Biochemist: The target is a WYL domain-containing protein from Alphaproteobacteria, possibly just one domain of it, and the binder is a nanobody.

Target sequence: MEELICKAIQRRTRISFMYKGVRREVEPHLLGYDFRGKLTLSAWQLQGNSEEGFRNFHISEIAGIARGLIGFPRPRPGYNPNDQTIPQVVCRLGLHQVT

Starting nanobody: QVQLVESGGGLVQAGGSLRLSCAASGRTSSIADIGWFRQAPGKEREIVGAIDLELGWPYYADSVRGRVTISRDYAQNTVYLQMNSLKPEDTAVYYCAALRIDNIYGTYGPEFWDYWGQGTQVTVSS

This is the structural model for those sequences.
């Protein structure tokens, strides 16, 4: 799952998945470990259980991940590439995809 | 720089199955995704699905989800579209297309894909 999410971040593609019983459609921005060691996705939620906006998802609770057809050209307003709630970055949008 | 050739089209009865092939040649190491598109008479070209070549991660349009499978043969540089439970509305010209590794715009529509095959006709009789 980590590889798929990082690829979606790199390619700037929307993804969908089940999370806590609700199907979510999101624009993935940052994947990393939080201070409790949980692998966490910071993503802009387009469709789900509440209003549009950034949310954190523990990837251990993600099921049925699918890549969408629709991309996103740039980070959403409020994107923080140095999110201190996720101090140990695995991959993030744009600036840190060194190969 | 990249050439794509489709094959496997033809006439099939409703409920049947068909496998299309897309053979890629040339500078294929520069390609991130290979996808399948179709165009029915009087309709706009639409994506059927595609595959990320690095991860082998296929993705599909909702209209065909559950009825098609995209796979890859690494030895022959070939991508397949397996179509099952075919319906008359699946009748179209099917195209293979490719995205370059540096192209991030392909998800915005067919016009942004870099390389195209000439197409293969699929006809589903009732």
């Amino acid at each position: 799952m980590e590889e798929l999410i990082c690829k979606a971040i790199q390619r700037r593609t929307r993804i969908s998945f089940m999370y806590k019983g609700v199907r979510r459609e999101v624009e993935p921005h940052l994947l990393g470990y939080d201070f409790r060691g949980k692998l966490t996705l910071s993503a802009w939620q387009l469709q789900g259980n509440s209003e549009e906006g950034f949310r954190n998802f523990h990837i251990s609770e993600i099921a049925g991940i699918a890549r969408g057809l629709i991309g996103f050209p740039r980070p959403r307003p409020g994107y923080n590439p140095n999110d201190q709630t996720i101090p140990q970055v695995v991959c993030r949008l744009g600036l840190h995809q060194v190969t | 720089q990249v050439q794509l050739v489709e094959s496997g089209g033809g006439l099939v009865q409703a409920g049947g199955s068909l496998r299309l092939s897309c053979a890629a040649s040339g500078r294929t190491s520069s390609i991130a995704d290979i996808g399948w598109f179709r165009q029915a008479p009087g309709k706009e070209r639409e994506i059927v699905g595609a595959i990320d070549l690095e991860l082998g991660w296929p993705y599909y349009a909702d209209s065909v989800r559950g009825r098609v499978t995209i796979s890859r043969d690494y030895a022959q540089n070939t991508v397949y579209l397996q179509m099952n439970s075919l319906k008359p509305e699946d009748t179209a010209v099917y195209y293979c297309a490719a995205l370059r590794i540096d192209n991030i715009y392909g998800t915005y529509g067919p016009e942004f894909w870099d390389y195209w095959g000439q197409g293969t006709q699929v006809t589903v009789s009732s």

Where is the site?

Structural biologist: It spans the target's helical residues E3, L4, K7, Q10 and R11, I15 on a strand, and loop residues R12, T13, I65 through G71, V98 and T99. Numbering is sequential along each chain, with no antibody scheme. Every structure and outcome here is computed, and none is measured. Each round is compared with the parent sequence, meaning the best design so far.

Biochemist: Which direction does predicted binding move with D33G and Y59H together?

Structural biologist: Sharply downward. In the parent, D33 in CDR1 forms salt bridges with target R11 and R67, while Y59 in CDR2 lies against target R67 and L69. Glycine removes the charge and histidine offers a smaller ring. The variant has no reliable pose, and either substitution could be responsible.

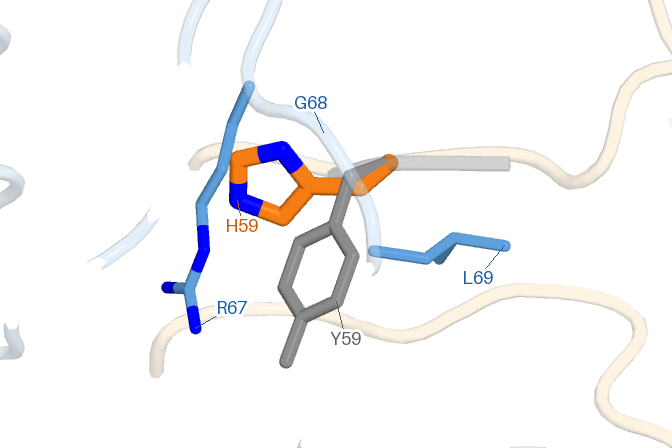
Y59H laid onto the parent's pose near target R67, G68 and L69, with the old side chain gray, the new one orange and target residues blue. The close-ups each come from a single predicted structure, whose polar contacts are dashed; the description keeps to bonds found in a majority of the models.

Biochemist: Is the L55K variant predicted to be a stronger binder?

Structural biologist: No, a much weaker one. L55 in CDR2 rests against target L4 and K7. Lysine brings a positive charge to a greasy contact beside another lysine, which may explain why no convincing complex emerges.

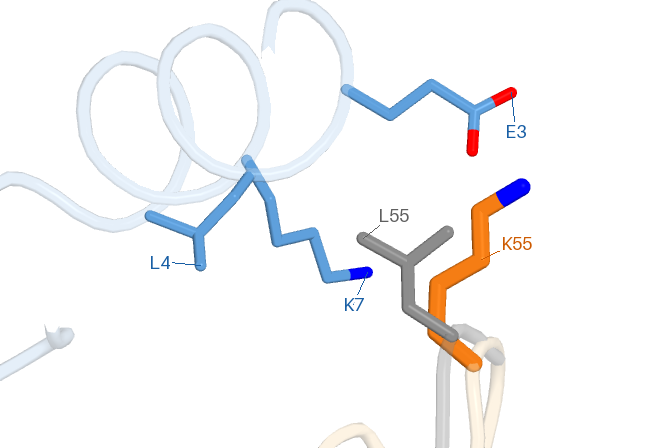
L55K beside target E3, L4 and K7.

Biochemist: Does E54W bind more or less avidly than the parent sequence in the predictions?

Structural biologist: Far less avidly. E54, also in CDR2, makes a salt bridge with target K7. Tryptophan is bulky and cannot pair with that charge, a likely reason the binder's placement becomes uncertain.

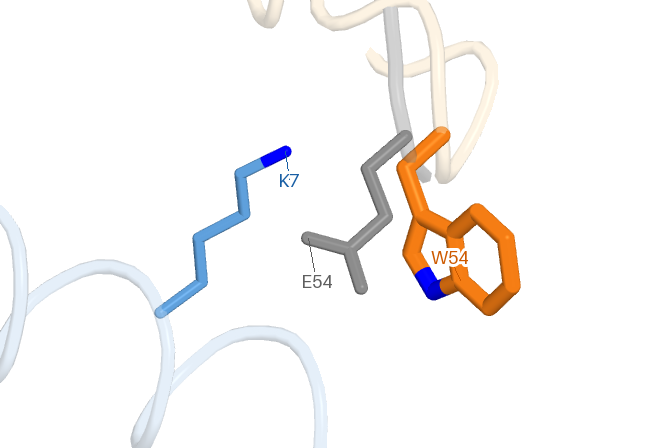
E54W beside target K7.

Biochemist: Suppose I say A32P with D33K would impair predicted recognition. True?

Structural biologist: True, severely. A32 in CDR1 only grazes target R11, while D33 pairs with R11 and R67. Lysine could repel those arginines, and proline could distort the loop. No dependable pose remains to help separate the effects.

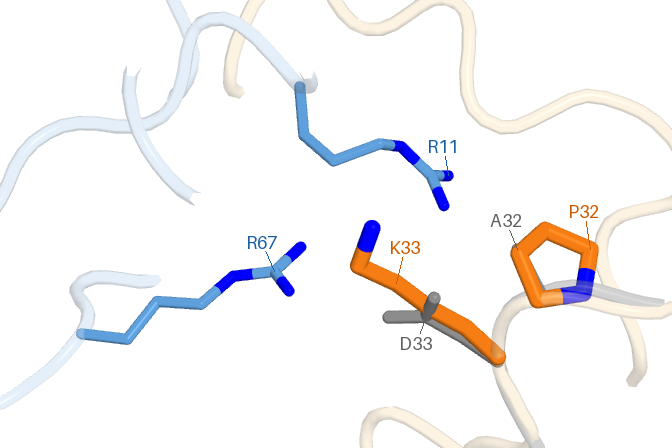
D33K and A32P laid onto the parent's pose near target R11 and R67.

Biochemist: Which way does W57F move predicted binding?

Structural biologist: Steeply downward. W57 in CDR2 packs against target L4, A66 and R67. Phenylalanine is still aromatic, yet the variant cannot be placed with confidence. I infer that the larger indole ring, or its NH group, matters here.

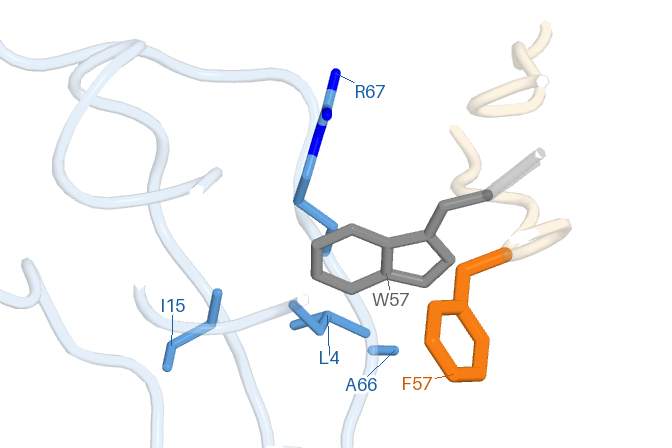
W57F among target L4, I15, A66 and R67.

Biochemist: Is D52S expected to bind more strongly?

Structural biologist: No, much more weakly. D52 in CDR2 joins E54 in pairing with target K7. Serine can hydrogen-bond but has no charge, and the pose becomes unreliable. That lysine appears to need both acidic neighbours.

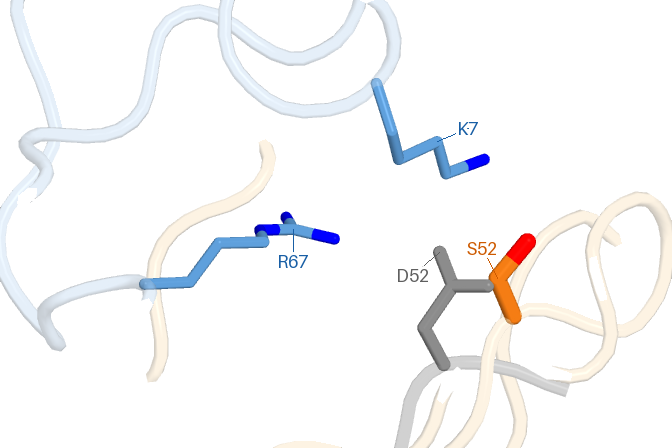
D52S near target K7 and R67.

Biochemist: Is W57K modelled as more or less avid than the parent?

Structural biologist: Much less avid. A flexible, positive chain replaces the broad ring against target L4, A66 and R67, and no clear binding mode results. Repulsion from R67 may contribute, though uncharged phenylalanine also does badly.

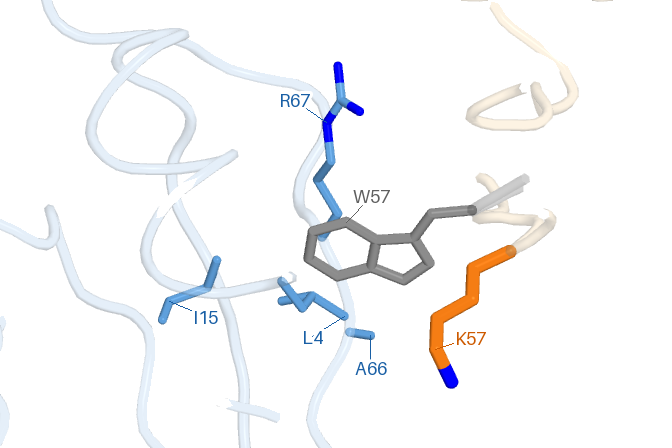
W57K among target L4, I15, A66 and R67.

Biochemist: W57I would impair predicted recognition. True?

Structural biologist: True, though less drastically. Isoleucine is hydrophobic but probably cannot cover target L4, A66 and R67 as tryptophan does. Without a trustworthy pose, I cannot say why it suffers less than phenylalanine.

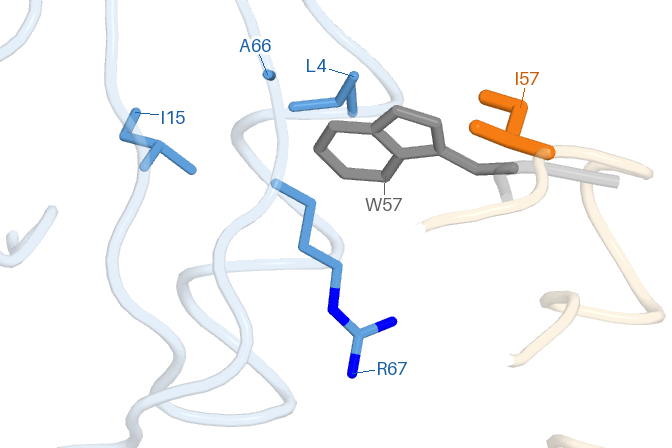
W57I among target L4, I15, A66 and R67.

Biochemist: Where does predicted binding go with L55P?

Structural biologist: Downward. Proline lacks leucine's reach toward target L4 and K7 and constrains the CDR2 backbone. Either could matter, but the variant's position on the target is unresolved.

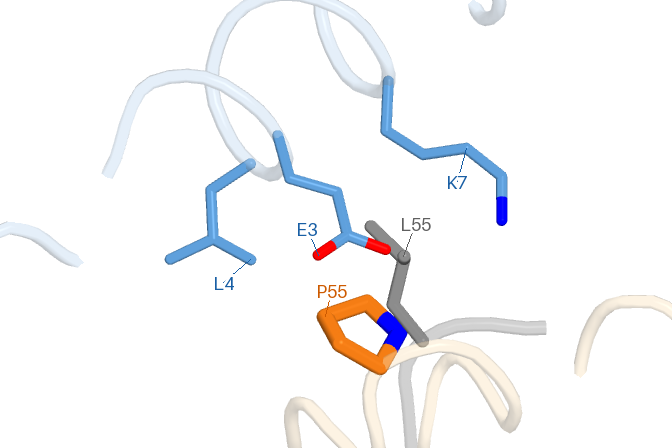
L55P beside target E3, L4 and K7.

Biochemist: Do L55N and Y59K together make a stronger binder in the predictions?

Structural biologist: No, a far weaker one. Asparagine puts a polar group where leucine meets target L4 and K7, and lysine replaces the ring against target R67 and L69. Both plausibly spoil packing, but there is no credible pose and neither can be singled out.

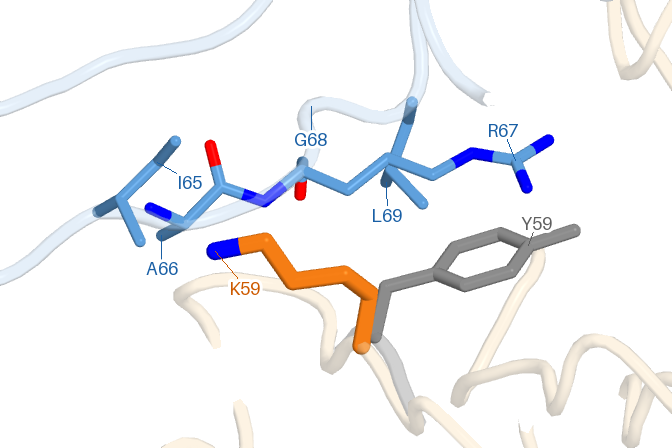
Y59K laid onto the parent's pose along target I65 through L69.

Biochemist: Is G109S predicted to bind more or less avidly than the parent?

Structural biologist: More avidly, so it joins the parent sequence. Position 109 in CDR3 makes no steady target contact as either glycine or serine. Nearby, however, binder T107 gains a backbone-to-backbone hydrogen bond with target L69. Serine is less flexible than glycine and may settle the loop into a suitable shape.

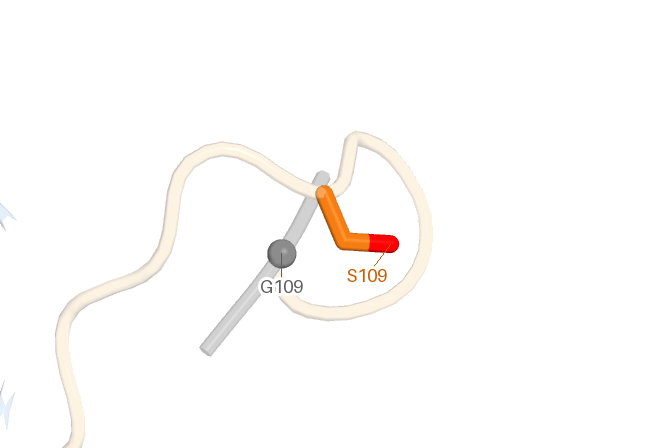
G109S, with no target residue close enough to be drawn.

Biochemist: E54Q with W57V would impair predicted recognition. Is that so?

Structural biologist: Yes, badly. Glutamine cannot keep the salt bridge to target K7. Valine is much smaller than W57, which in this parent packs against target L4, I15, I65, A66 and R67 and hydrogen-bonds to the R67 backbone. The complex is left ill-defined, and either loss might suffice.

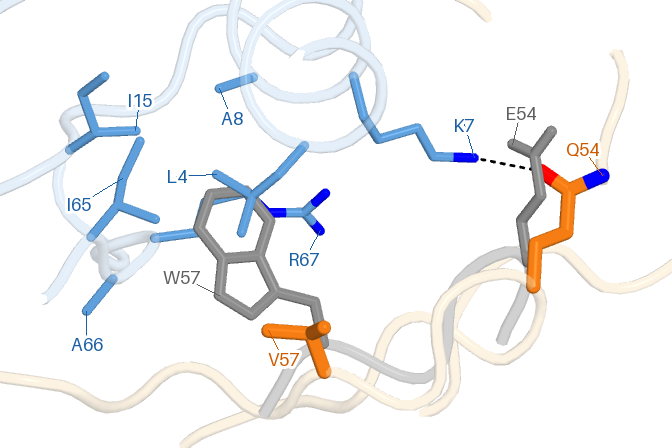
W57V and E54Q near target L4, K7, I15 and I65 through R67.

Biochemist: Which direction does L55W take predicted binding?

Structural biologist: Far downward. Leucine here nestles against target E3, L4 and K7, whereas the tryptophan variant finds no convincing pose. With lysine and proline also unfavorable, this spot seems to suit a medium-sized aliphatic side chain.

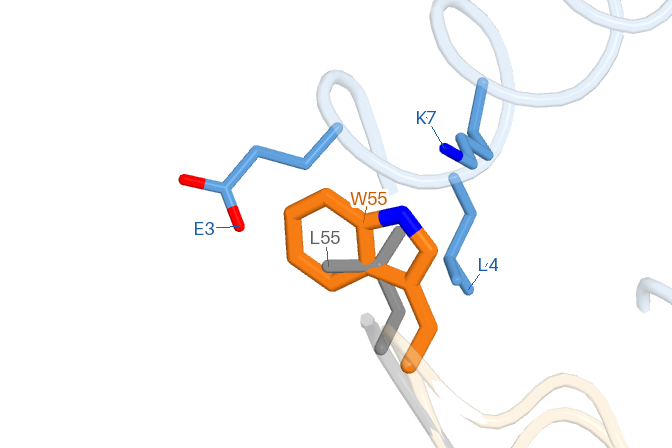
L55W beside target E3, L4 and K7.

Biochemist: Is the variant with T107V and Y108E a stronger predicted binder?

Structural biologist: Yes, stronger, and both CDR3 substitutions are carried forward. T107's backbone bond to target L69 gives way to light valine contacts with R11, R67 and L69. Y108 packs against target L69 and I70, whereas glutamate just brushes L69. Binder I104 gains a backbone hydrogen bond to target R11. Meanwhile binder W57 loses its I15 contact and R67 backbone bond, and binder Y59 loses G68. The new bond, or extra negative charge near a basic site, may help, but the contacts do not clearly explain the gain, and neither substitution is tested alone.

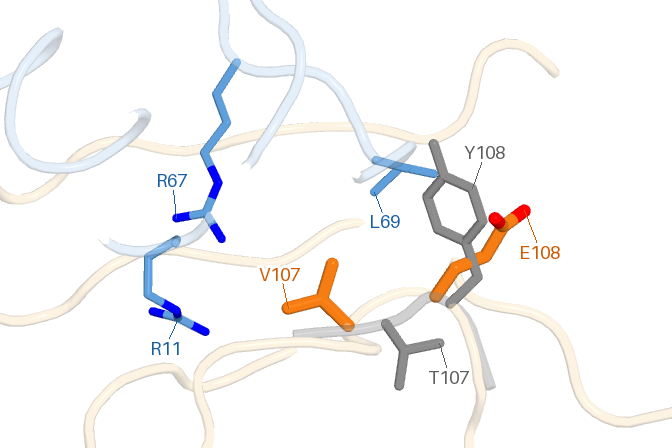
T107V and Y108E near target R11, R67 and L69, with the old binder laid onto the new pose.

Biochemist: Is Y59W expected to bind more or less avidly than this parent?

Structural biologist: Far less avidly. Tryptophan keeps tyrosine's contacts with target R67 and L69 and adds G68. Elsewhere, binder D33 loses its salt bridge to target R11, a backbone bond to R11 shifts from binder I104 to I101, and I104 meets target V98. The larger ring may nudge the whole interface, but these exchanges do not account for so large a drop.

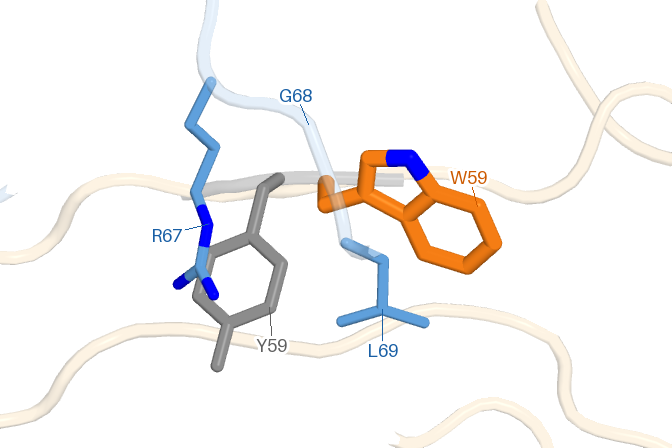
Y59W beside target R67, G68 and L69.

Biochemist: E108F would impair predicted recognition. True or not?

Structural biologist: True, heavily. Glutamate's slight contact with target L69 becomes an equally slight phenylalanine contact with G71, and binder Y105 stops packing against G71. The ring gains little and the negative charge is gone, which may be the cost, though the contacts alone leave it unexplained.

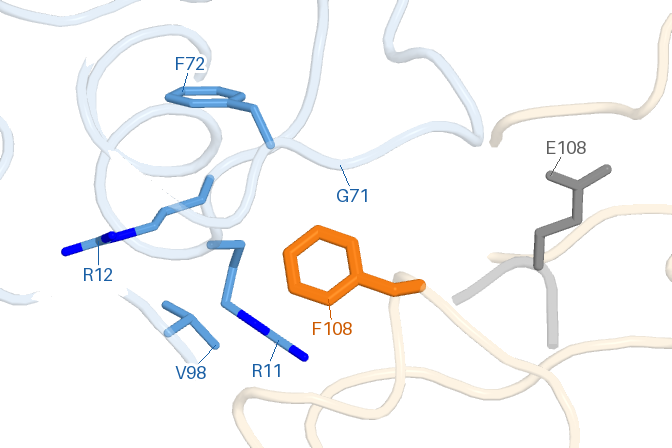
E108F near target R11, R12, G71, F72 and V98, with the old binder laid onto the new pose.

Biochemist: Which way does predicted binding move with Y105G?

Structural biologist: Upward, and it enters the parent sequence. Y105 in CDR3 packs against target G71, F72, P73 and V98. Glycine gives that up and forms a backbone-to-backbone hydrogen bond with target R11. Binder R100 and I101 also gain backbone bonds to R11, while I104 trades its own for packing against target R12. Removing the ring probably lets the loop close around R11. Binder D33 loses its salt bridge to R11, as with Y59W, so that loss need not be harmful.

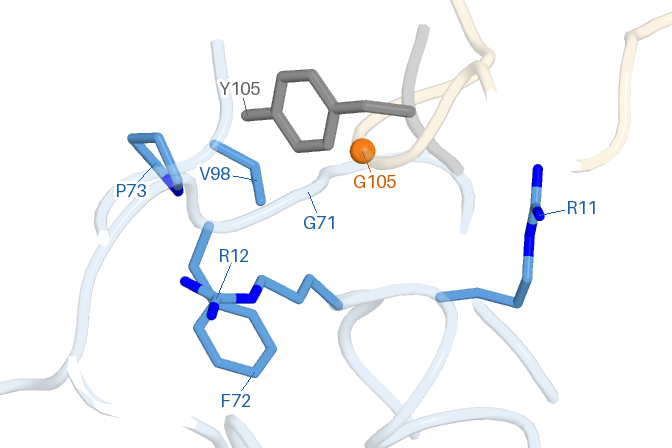
Y105G near target R11, R12, G71, F72, P73 and V98.

Biochemist: Is W57T predicted to be a stronger binder?

Structural biologist: No, a weaker one. Tryptophan covers target L4, A66 and R67, whereas threonine scarcely reaches L4. Binder D52 gains a salt bridge to target R67, but E54 loses its packing against target K7, and L55 against target L4. The large ring seems to support its CDR2 neighbours too.

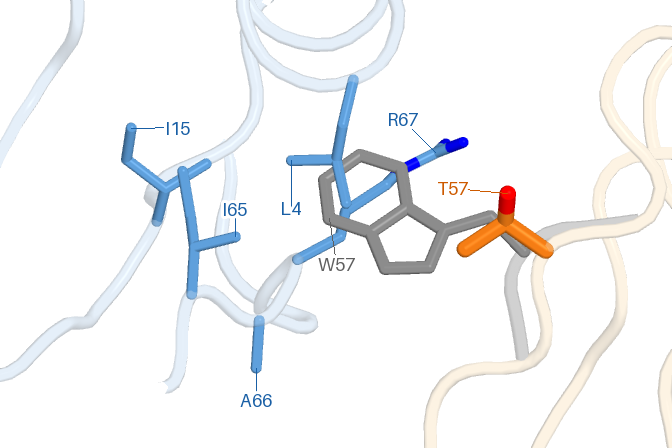
W57T among target L4, I15, I65, A66 and R67.

Biochemist: Which design comes out best overall?

Structural biologist: The one carrying G109S, T107V, Y108E and Y105G, all in CDR3. Its predicted binding is far better than the starting nanobody's, and its interface is modelled with confidence.

Final sequence: QVQLVESGGGLVQAGGSLRLSCAASGRTSSIADIGWFRQAPGKEREIVGAIDLELGWPYYADSVRGRVTISRDYAQNTVYLQMNSLKPEDTAVYYCAALRIDNIGGVESPEFWDYWGQGTQVTVSS

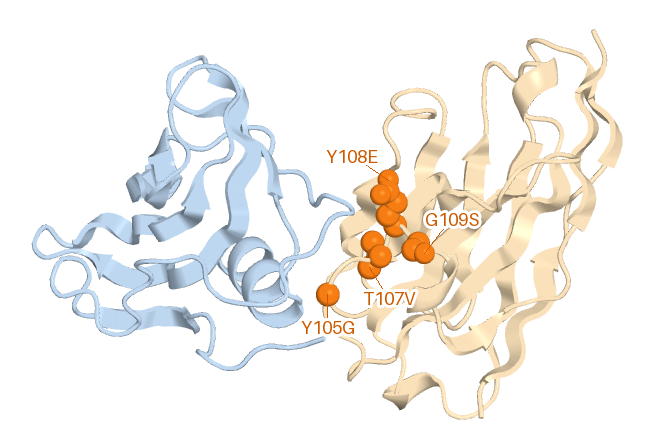
The whole final complex, with the target pale blue, the binder pale orange and side chains that differ from the start as orange spheres.

Biochemist: So what does this target want from a binder?

Structural biologist: The predictions favor acidic side chains facing its basic residues: binder D52 and E54 at target K7, and binder D33 at target R67, although D33 is only ever changed alongside another residue. They also favor closely fitted packing, with leucine at binder position 55 against target E3, L4 and K7, tryptophan at 57 against L4, A66 and R67, and tyrosine at 59 against R67 and L69. The binder's framework I47 also rests on L69.

In CDR3, they favor a loop that brings backbone hydrogen bonds into play. Binder R100, I101, N103 and G105 make such bonds to target R11, and I104 packs against R11 and R12. Binder V107 and E108 lie against target L69, with V107 bonding to its backbone in the final model. Glycine at 105 and serine at 109 probably help by shaping the loop.

On the binder, the predictions argue against removing the acids, introducing lysine opposite this basic surface, shrinking W57, placing proline at 55, enlarging L55 or Y59 to tryptophan, or putting phenylalanine at 108.